# Worked Trials at a Cupin Surface: Changing a 64-Residue Minibinder

The target is a cupin domain protein from Mycobacteriaceae; cupins are known for their compact β-barrel fold. The site poses a mixed chemical problem. It has an exposed strand edge, a helix carrying acids, several scattered arginines, and a patch rich in tryptophan. A binder must offer backbone to the strand, charge to the charges, and nonpolar surface to the rest, all within one small fold.

Everything here, structures and binding effects alike, is inferred by computation, not observed in an experiment.

Target sequence: MNGTGTGSVGDEESLSIGQWWRILVSGRPHQIIGDDPANPYLLRWFLVPRNPILNVYRHRFCQSDPSVPHDHPWHFASIVIHGRYREVGQHRTVVRGPGSVAFRRASSRHRVELLGQPVTTVILTGPRCRSWGFWCPRPAGPPAFVPWKQFGSGGCGEYTASPAPTTRSTTA

Starting binder, the first parent sequence: DELGKFYIRRRSSDSSSDSDSDSNVLIVYGYRPPGSKKLIPIPPSMVDELLHSGDDENVSVEEV

Computed backbone of the complex, before any changes:
Amino acid sequence: MNGTGTGSVGDEESLSIGQWWRILVSGRPHQIIGDDPANPYLLRWFLVPRNPILNVYRHRFCQSDPSVPHDHPWHFASIVIHGRYREVGQHRTVVRGPGSVAFRRASSRHRVELLGQPVTTVILTGPRCRSWGFWCPRPAGPPAFVPWKQFGSGGCGEYTASPAPTTRSTTA
Amino acid sequence: DELGKFYIRRRSSDSSSDSDSDSNVLIVYGYRPPGSKKLIPIPPSMVDELLHSGDDENVSVEEV
């Protein structure tokens, strides 16, 4: 049961209301995604305690998404507070800047591409309503859907043709 | 030998001893491709799925 180190200590799903509040008022993020705190991709603040119904996050994107677009398990709305990014979607690309409000259905595919500076957003997410994953490009034909768990095991697998600079599409 | 695993890194705000105060702990999430020492970004929806599933064998926890 301890084969994975210190296991359950630091599980974000087990934060008490008091722990959640203390982190929030400290100004530090509740989660960091990336290499380490000194080289983050995304900082996340939980503006409400996490729950199955409606979550509200402050996100600071410090790097662009990787190039493989994804869809989502929930519908969401987002508000850009600071900075600008290009949202590369399935059918259009939109530049979003401060004051932009957008609603996206869970099935929307996209990736976030920063335009020279970090971007801060507030995002509201609804209840989980579907399976989701990544839409991997293929040499011919439409993109192949890879469920998020399979993507975690092998990426795009046999469909990854080149060694992947940052020009790829990806995720929100 | 399973590669491309998800990793949760725990980082204490103090030098070493992790006291009972969880408010000083920063957790870093990422994906480690086969043969790489670096974590790469994963979307926040994937982090949420990893936490929701809880007991996934594809998740490793390590101290930073």

Two parts of the binder do most of the touching. Strand 2 (around L26 to Y31) lies along the target strand containing I32, with backbone hydrogen bonds from I27 and Y29. Helix 1 (around P44 to H52) covers the target's R44, R128, W132 and W148. Each trial below changes two residues of the current parent sequence.

## Trial 1: L26Q/P44V

L26, in strand 2, packs against the target's I32 and P37. P44, at the start of helix 1, sits against L42, R44 and H59 of the target. One change makes a nonpolar side chain polar; the other swaps one nonpolar residue for another.

After L26Q/P44V, how well does this binder bind?

Prediction: probably less well than before. The parent sequence stays.

The variant has no reliably modelled pose, so its new contacts can't be read. One possible reason is that glutamine's polar amide is a poorer partner for I32 than leucine is.

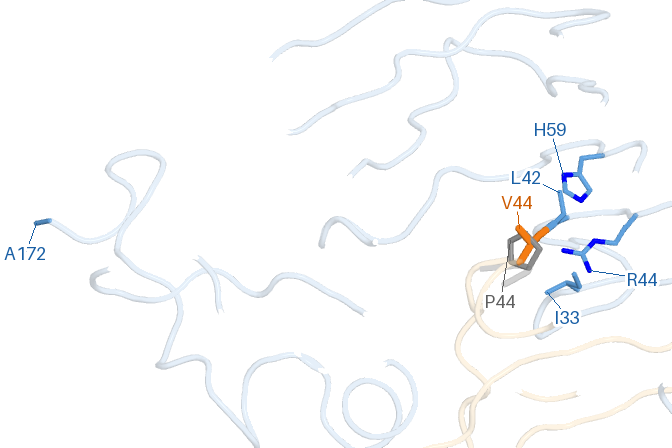
Close-up of P44V, with the old side chain in gray, the new one in orange, and target residues I33, L42, R44, H59 and A172 in blue. In every panel, a dashed line is a polar contact in that particular model; some don't hold up in repeat predictions, and the text doesn't count them.

## Trial 2: I42M/E49N

I42, in the loop before helix 1, makes only slight contact with the target's I33 and Y41. E49, in the helix, does much more: it forms a salt bridge with R128, hydrogen-bonds to W132, and packs on W132 and W148.

I'm tempted to drop I42M/E49N from the panel. Would that mean missing a better binder?

Prediction: no, drop it; binding declines, and by a large margin. The parent sequence stays.

The model settles on no dependable placement for either new side chain. Asparagine is neutral, so it cannot replace the salt bridge to R128, which may account for much of the drop.

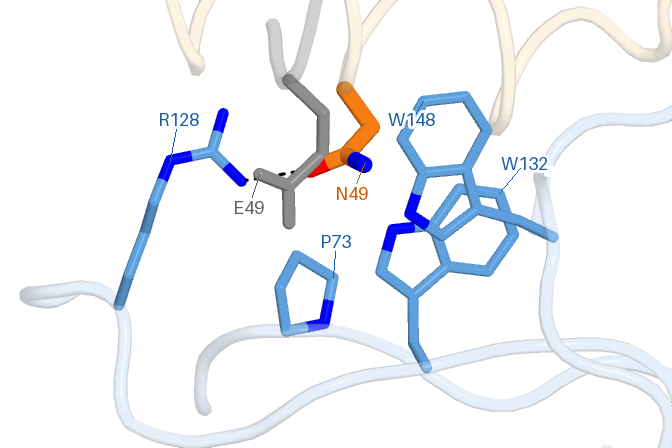
Close-up of E49N, with target residues P73, R128, W132 and W148.

## Trial 3: L50R/E63Q

L50, in helix 1, packs on the target's W148. E63, near the binder's C-terminus in strand 3, just grazes T6.

Does L50R/E63Q favour binding or disfavour it?

Prediction: it strongly disfavours it. The parent sequence stays.

No trustworthy pose emerges for the variant. The likelier culprit is L50R, since it puts a charged side chain where a nonpolar one met W148, but the two changes are not separated.

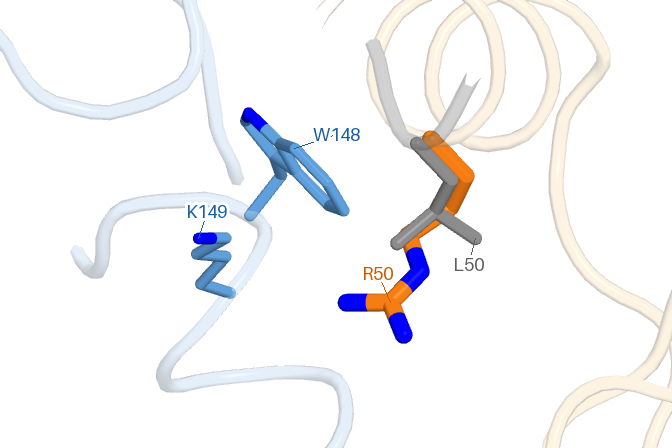
Close-up of L50R, with target residues W148 and K149.

## Trial 4: L26M/L51M

L26 still packs on the target's I32 and P37. L51, in helix 1, rests on E12 and E13 in a target helix. Both leucines become methionines.

After L26M/L51M, how well does this binder bind?

Prediction: probably about as well as before. With no gain to carry forward, the parent sequence stays.

M26 keeps I32 but loses P37. M51 keeps E13, gives up E12, and reaches V9 and G10; elsewhere, the binder's L3 now packs on S153. Methionine is nonpolar and close to leucine in size, which may be why so little changes overall.

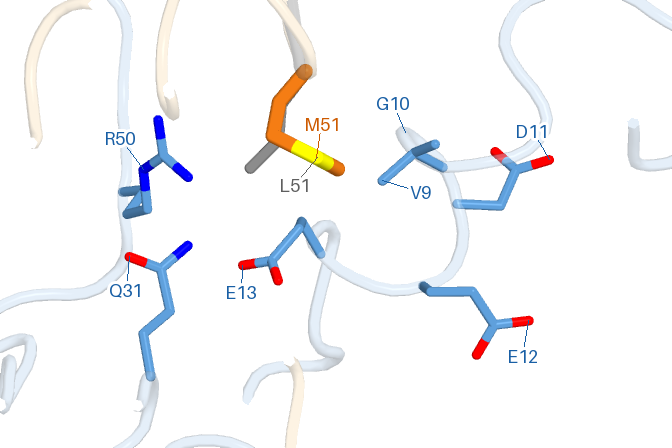
Close-up of L51M, with target residues V9, G10, D11, E12, E13, Q31 and R50.

## Trial 5: L50Q/N58Q

L50 packs on the target's W148. N58, in a loop after the helix, has only marginal contact with K149 and S153.

I'm tempted to drop L50Q/N58Q from the panel. Would that mean missing a better binder?

Prediction: no, drop it; binding falls far below the parent sequence, which stays.

The variant's contacts are too uncertain to interpret. Glutamine is uncharged but polar, so the loss of nonpolar surface beside W148 could explain the result, as it could for L50R.

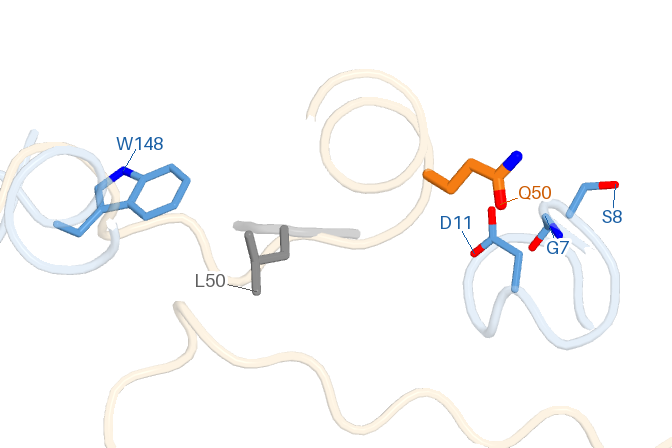
Close-up of L50Q, with the variant laid onto the earlier design's pose and target residues G7, S8, D11 and W148.

## Trial 6: P44H/E49L

P44 packs on the target's L42, R44 and H59. E49 holds R128 by a salt bridge, hydrogen-bonds to W132, and packs on W132 and W148.

Does P44H/E49L favour binding or disfavour it?

Prediction: it disfavours it, strongly. The parent sequence stays.

Again the modelled pose is not firm enough to list new contacts. Leucine could still offer nonpolar surface to the tryptophans, but it has no charge to offer R128, a plausible reason for the fall.

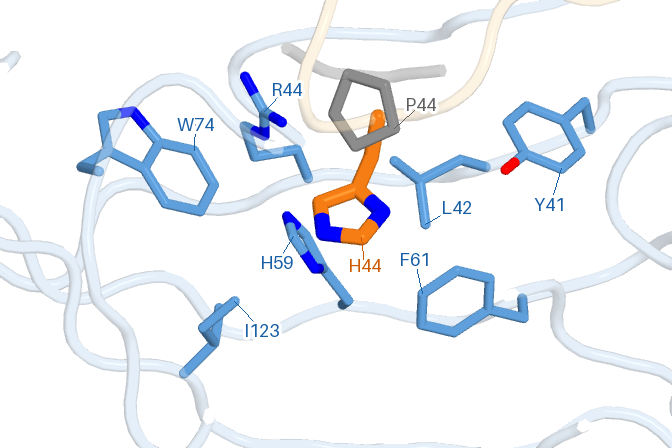
Close-up of P44H, with target residues Y41, L42, R44, H59, F61, W74 and I123.

## Trial 7: K5H/D48Q

K5, in strand 1, lightly touches the target's G152. D48, in helix 1, forms salt bridges with two target arginines, R44 and R50.

After K5H/D48Q, how well does this binder bind?

Prediction: probably less well than before. The parent sequence stays.

The variant's interface cannot be placed with confidence. Glutamine is neutral, so it gives up the charge pairing with both arginines, and this may be the main cost.

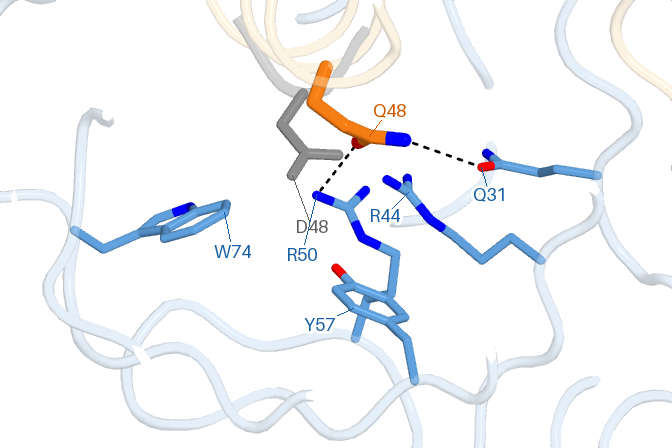
Close-up of D48Q, with target residues Q31, R44, R50, Y57 and W74.

## Trial 8: F6T/P44A

F6, in strand 1, packs on the target's G152, while P44 packs on L42, R44 and H59.

I'm tempted to drop F6T/P44A from the panel. Would that mean missing a better binder?

Prediction: no, drop it; binding declines sharply. The parent sequence stays.

There is no secure pose to compare. Both replacements are smaller, so lost contact surface is a reasonable inference, though the trial cannot divide the loss between them.

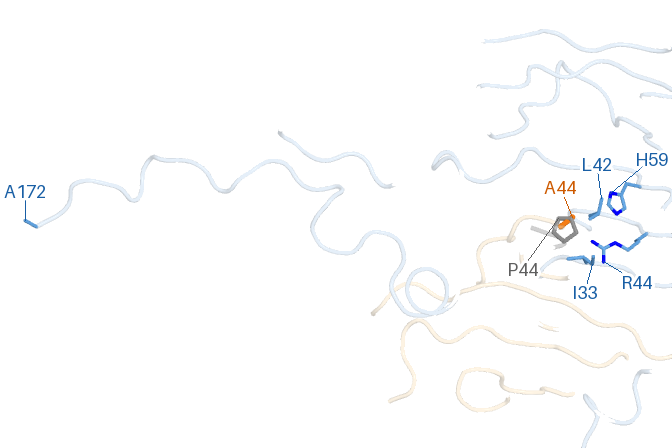
Close-up of P44A, with target residues I33, L42, R44, H59 and A172.

## Trial 9: P43V/M46F

P43, in the loop leading into helix 1, packs on the target's F134. M46, in the helix, packs on W132, F134 and W148.

Does P43V/M46F favour binding or disfavour it?

Prediction: it disfavours it by a wide margin. The parent sequence stays.

The new contacts remain unresolved. Both replacements are nonpolar, so polarity is not the obvious problem; phenylalanine's rigid ring may simply suit this space less well than methionine's flexible chain.

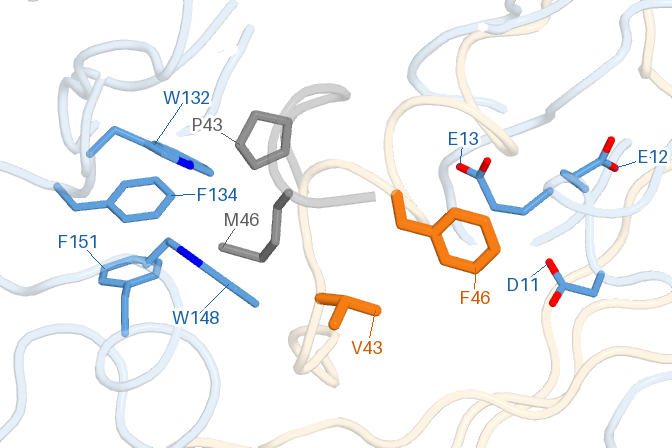
Close-up of P43V and M46F, with the variant laid onto the earlier design's pose and target residues D11, E12, E13, W132, F134, W148 and F151.

## Trial 10: I42W/D48K

I42 has only slight contact with the target's I33 and Y41. D48 pairs with R44 and R50.

After I42W/D48K, how well does this binder bind?

Prediction: probably far less well than before. The parent sequence stays.

No pose is reliable enough to show where W42 or K48 goes. Lysine reverses the charge at position 48, so repulsion from the two arginines is a likely contributor.

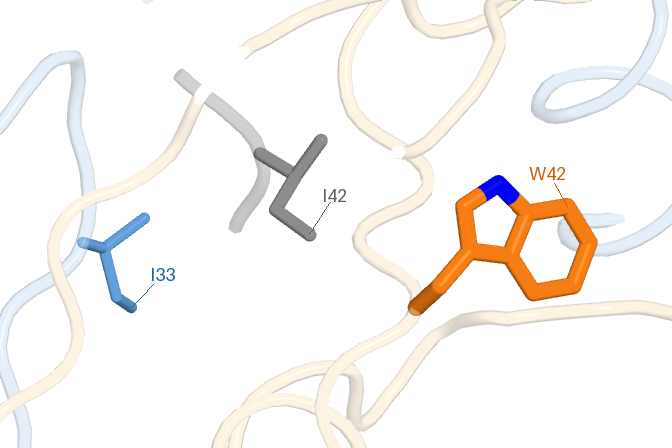
Close-up of I42W, with the variant laid onto the earlier design's pose and target residue I33.

## Trial 11: S13L/I27R

S13, in a binder loop, has no steady contact with the target. I27, in strand 2, packs on E12 and shares backbone hydrogen bonds with I32.

I'm tempted to drop S13L/I27R from the panel. Would that mean missing a better binder?

Prediction: yes, keep it; it binds far better. S13L/I27R becomes the new parent sequence.

R27 keeps the backbone pairing and forms a salt bridge with the target's E12. L13 packs on R28, and the side chain of Y31 gains a hydrogen bond to the backbone of G152. Placing a positive charge beside E12 probably helps, but the trial does not separate it from S13L.

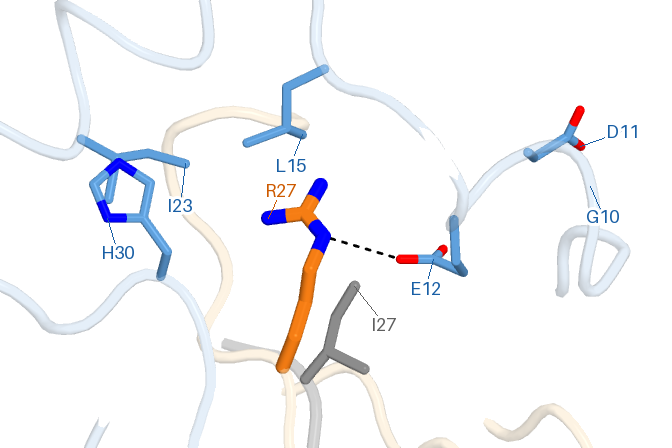
Close-up of I27R, with target residues G10, D11, E12, L15, I23 and H30.

## Trial 12: Y31H/E63W

Y31, in strand 2, packs on the target's G152, and its side chain hydrogen-bonds to the backbone of F151 and G152. E63 makes a marginal contact with G5.

Does Y31H/E63W favour binding or disfavour it?

Prediction: it strongly disfavours it. The parent sequence, with L13 and R27, stays.

The variant lacks a dependable pose. Histidine is smaller than tyrosine and has no hydroxyl group, so it may not recover the same contacts; any effect of the bulky W63 is unresolved.

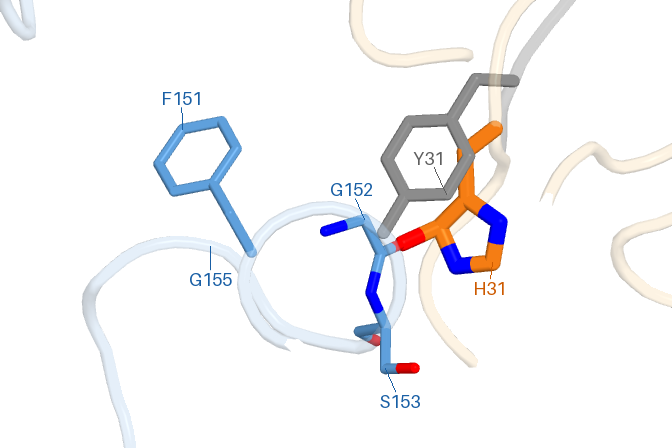
Close-up of Y31H, with target residues F151, G152, S153 and G155.

## Trial 13: D22S/P34M

D22, in a binder loop, hydrogen-bonds to the target's Q19. P34, in another loop, packs on G154.

After D22S/P34M, how well does this binder bind?

Prediction: probably much less well than before. The parent sequence stays.

S22 packs on Q19 without the hydrogen bond, and M34 has no steady contact. The binder's D20 gains a salt bridge with R22, but G4 loses its backbone pairing with S153. The lost contacts may outweigh the new salt bridge, though they hardly account for so large a drop.

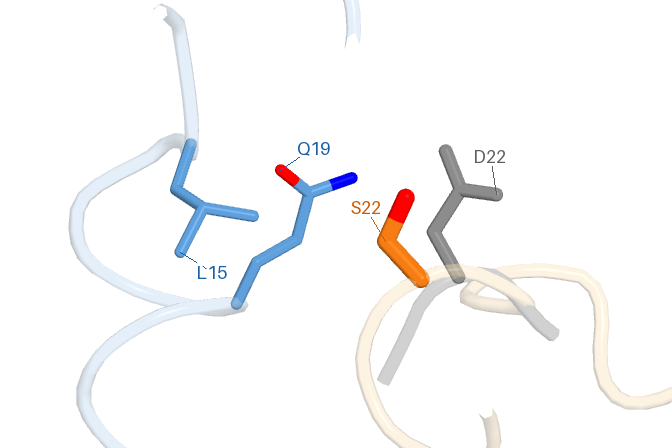
Close-up of D22S, with target residues L15 and Q19.

## Trial 14: L26D/R27H

L26 packs on the target's I32. Its neighbour R27 forms a salt bridge with E12 and pairs through its backbone with I32.

I'm tempted to drop L26D/R27H from the panel. Would that mean missing a better binder?

Prediction: no, drop it; binding declines greatly. The parent sequence stays.

D26 finds a salt bridge with R28, but its packing on I32 is gone. H27 keeps the backbone pairing and loses E12. L13 also loses R28, and Y31 loses its hydrogen bond to the backbone of F151. One new charge pair probably does not repay these combined losses.

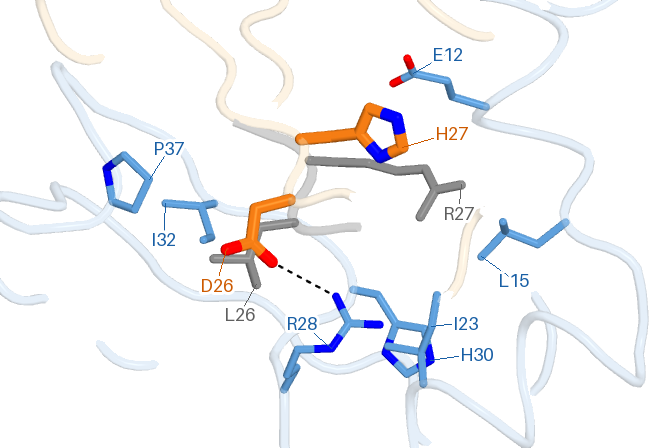
Close-up of L26D and R27H, with target residues E12, L15, I23, R28, H30, I32 and P37.

## Trial 15: L13F/L50I

L13 packs on the target's R28. In this parent sequence, L50 makes only light contact with V9 and W148.

Does L13F/L50I favour binding or disfavour it?

Prediction: it disfavours it, by a large margin. The parent sequence stays.

F13 leaves R28 and packs instead on L15, Q19 and I23, while I50 keeps the same light contacts as L50. These contacts do not explain the size of the drop, and the two changes cannot be told apart.

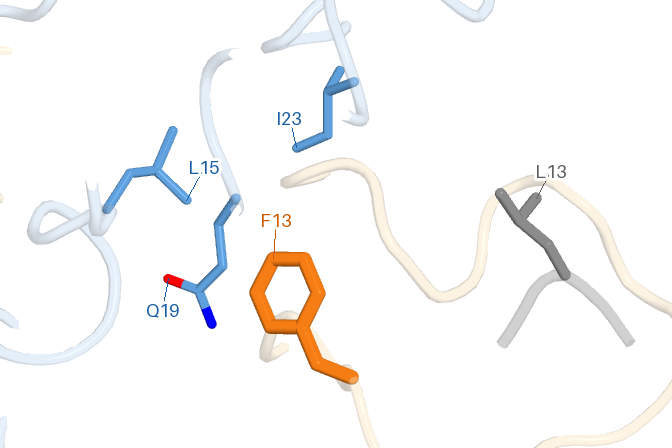
Close-up of L13F, with the old binder laid onto the new pose and target residues L15, Q19 and I23.

## Trial 16: I8Y/P41F

I8, in strand 1, packs on the target's V9. P41, in the loop before helix 1, packs on Y41 and P66.

After I8Y/P41F, how well does this binder bind?

Prediction: probably far less well than before. The parent sequence stays.

The modelled interface is too uncertain to yield new contacts. Both replacements are bulkier aromatics, so crowding is possible at either position.

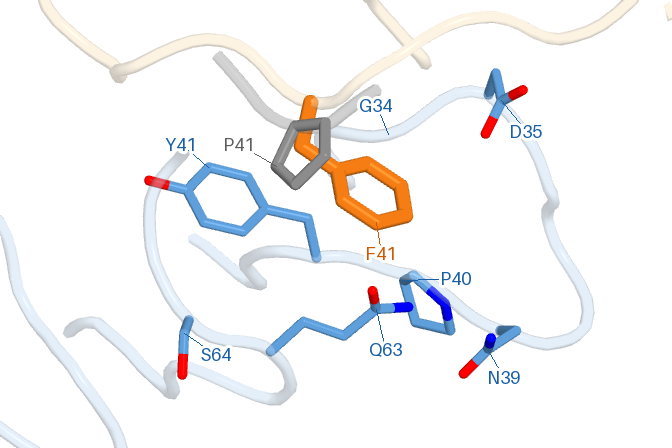
Close-up of P41F, with target residues G34, D35, N39, P40, Y41, Q63 and S64.

## Trial 17: S23A/E49D

S23, in a binder loop, packs on the target's R22 and hydrogen-bonds to it; its backbone also hydrogen-bonds to R28. E49 forms a salt bridge with R128, hydrogen-bonds to W132, and packs on W132 and W148.

I'm tempted to drop S23A/E49D from the panel. Would that mean missing a better binder?

Prediction: yes, keep it; it binds better. S23A/E49D is carried forward into the parent sequence.

A23 keeps the packing on R22 and the backbone bond to R28. D49 keeps the salt bridge, hydrogen-bonds to both W132 and W148, and packs on W148 but no longer on W132. S45 loses its packing on W74. Aspartate is shorter than glutamate but equally charged, which may let it keep R128 while adjusting to the tryptophans; the share due to S23A is unknown.

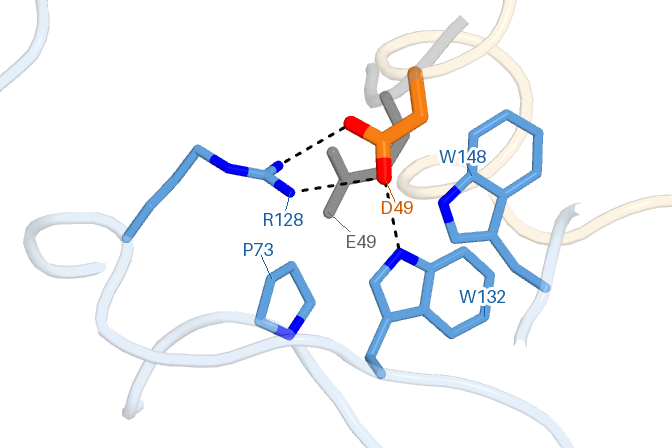
Close-up of E49D, with target residues P73, R128, W132 and W148.

## The best predicted design

The overall best carries S13L, S23A, I27R and E49D, and is predicted to bind far better than the starting binder.

Final binder: DELGKFYIRRRSLDSSSDSDSDANVLRVYGYRPPGSKKLIPIPPSMVDDLLHSGDDENVSVEEV

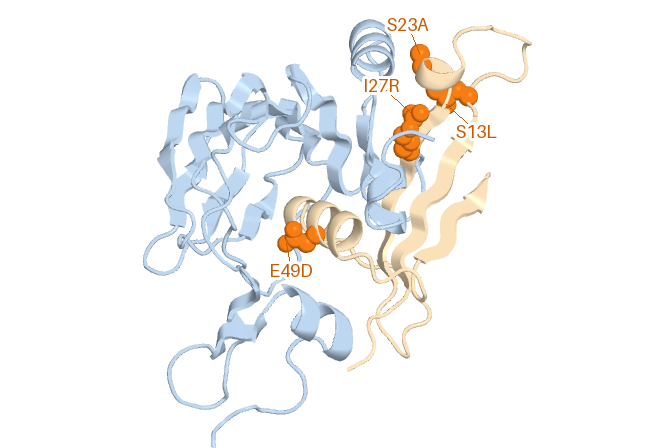
The whole final complex, with the target in pale blue, the binder in pale orange, and the side chains that differ from the start as orange spheres.

## What this target wants from a binder

The predictions favor a binder that pairs a strand with the target's I32 edge and lays a helix over its arginines and tryptophans. Because every trial joins two changes, the lessons about single positions remain tentative.

On the helix, position 49 wants a negative charge facing R128. Aspartate appears in a better design, while asparagine and leucine appear in much poorer ones. Position 48 also seems to want an acid, for R44 and R50; neutral and positive replacements both coincide with losses. Position 50 is best left as leucine, since arginine, glutamine and even isoleucine all accompany large drops. M46 and P44 also look worth keeping: no replacement tried at either comes with a gain.

On the strand, position 26 wants a nonpolar side chain against I32. Methionine is tolerated, whereas glutamine and aspartate appear in weaker predicted binders. Arginine at 27 is favored near E12, although that salt bridge is absent from the final modelled contacts, so its role is less certain than the backbone pairing beside it. Y31 is worth keeping for its contacts around G152.

In the loops, leucine at 13 and alanine at 23 both belong to improved designs, but neither has been tested alone. The main things to avoid are losing the acids that face arginines, putting polar groups where leucine meets I32 or W148, and adding aromatic bulk at positions 8 and 41 without testing each change separately.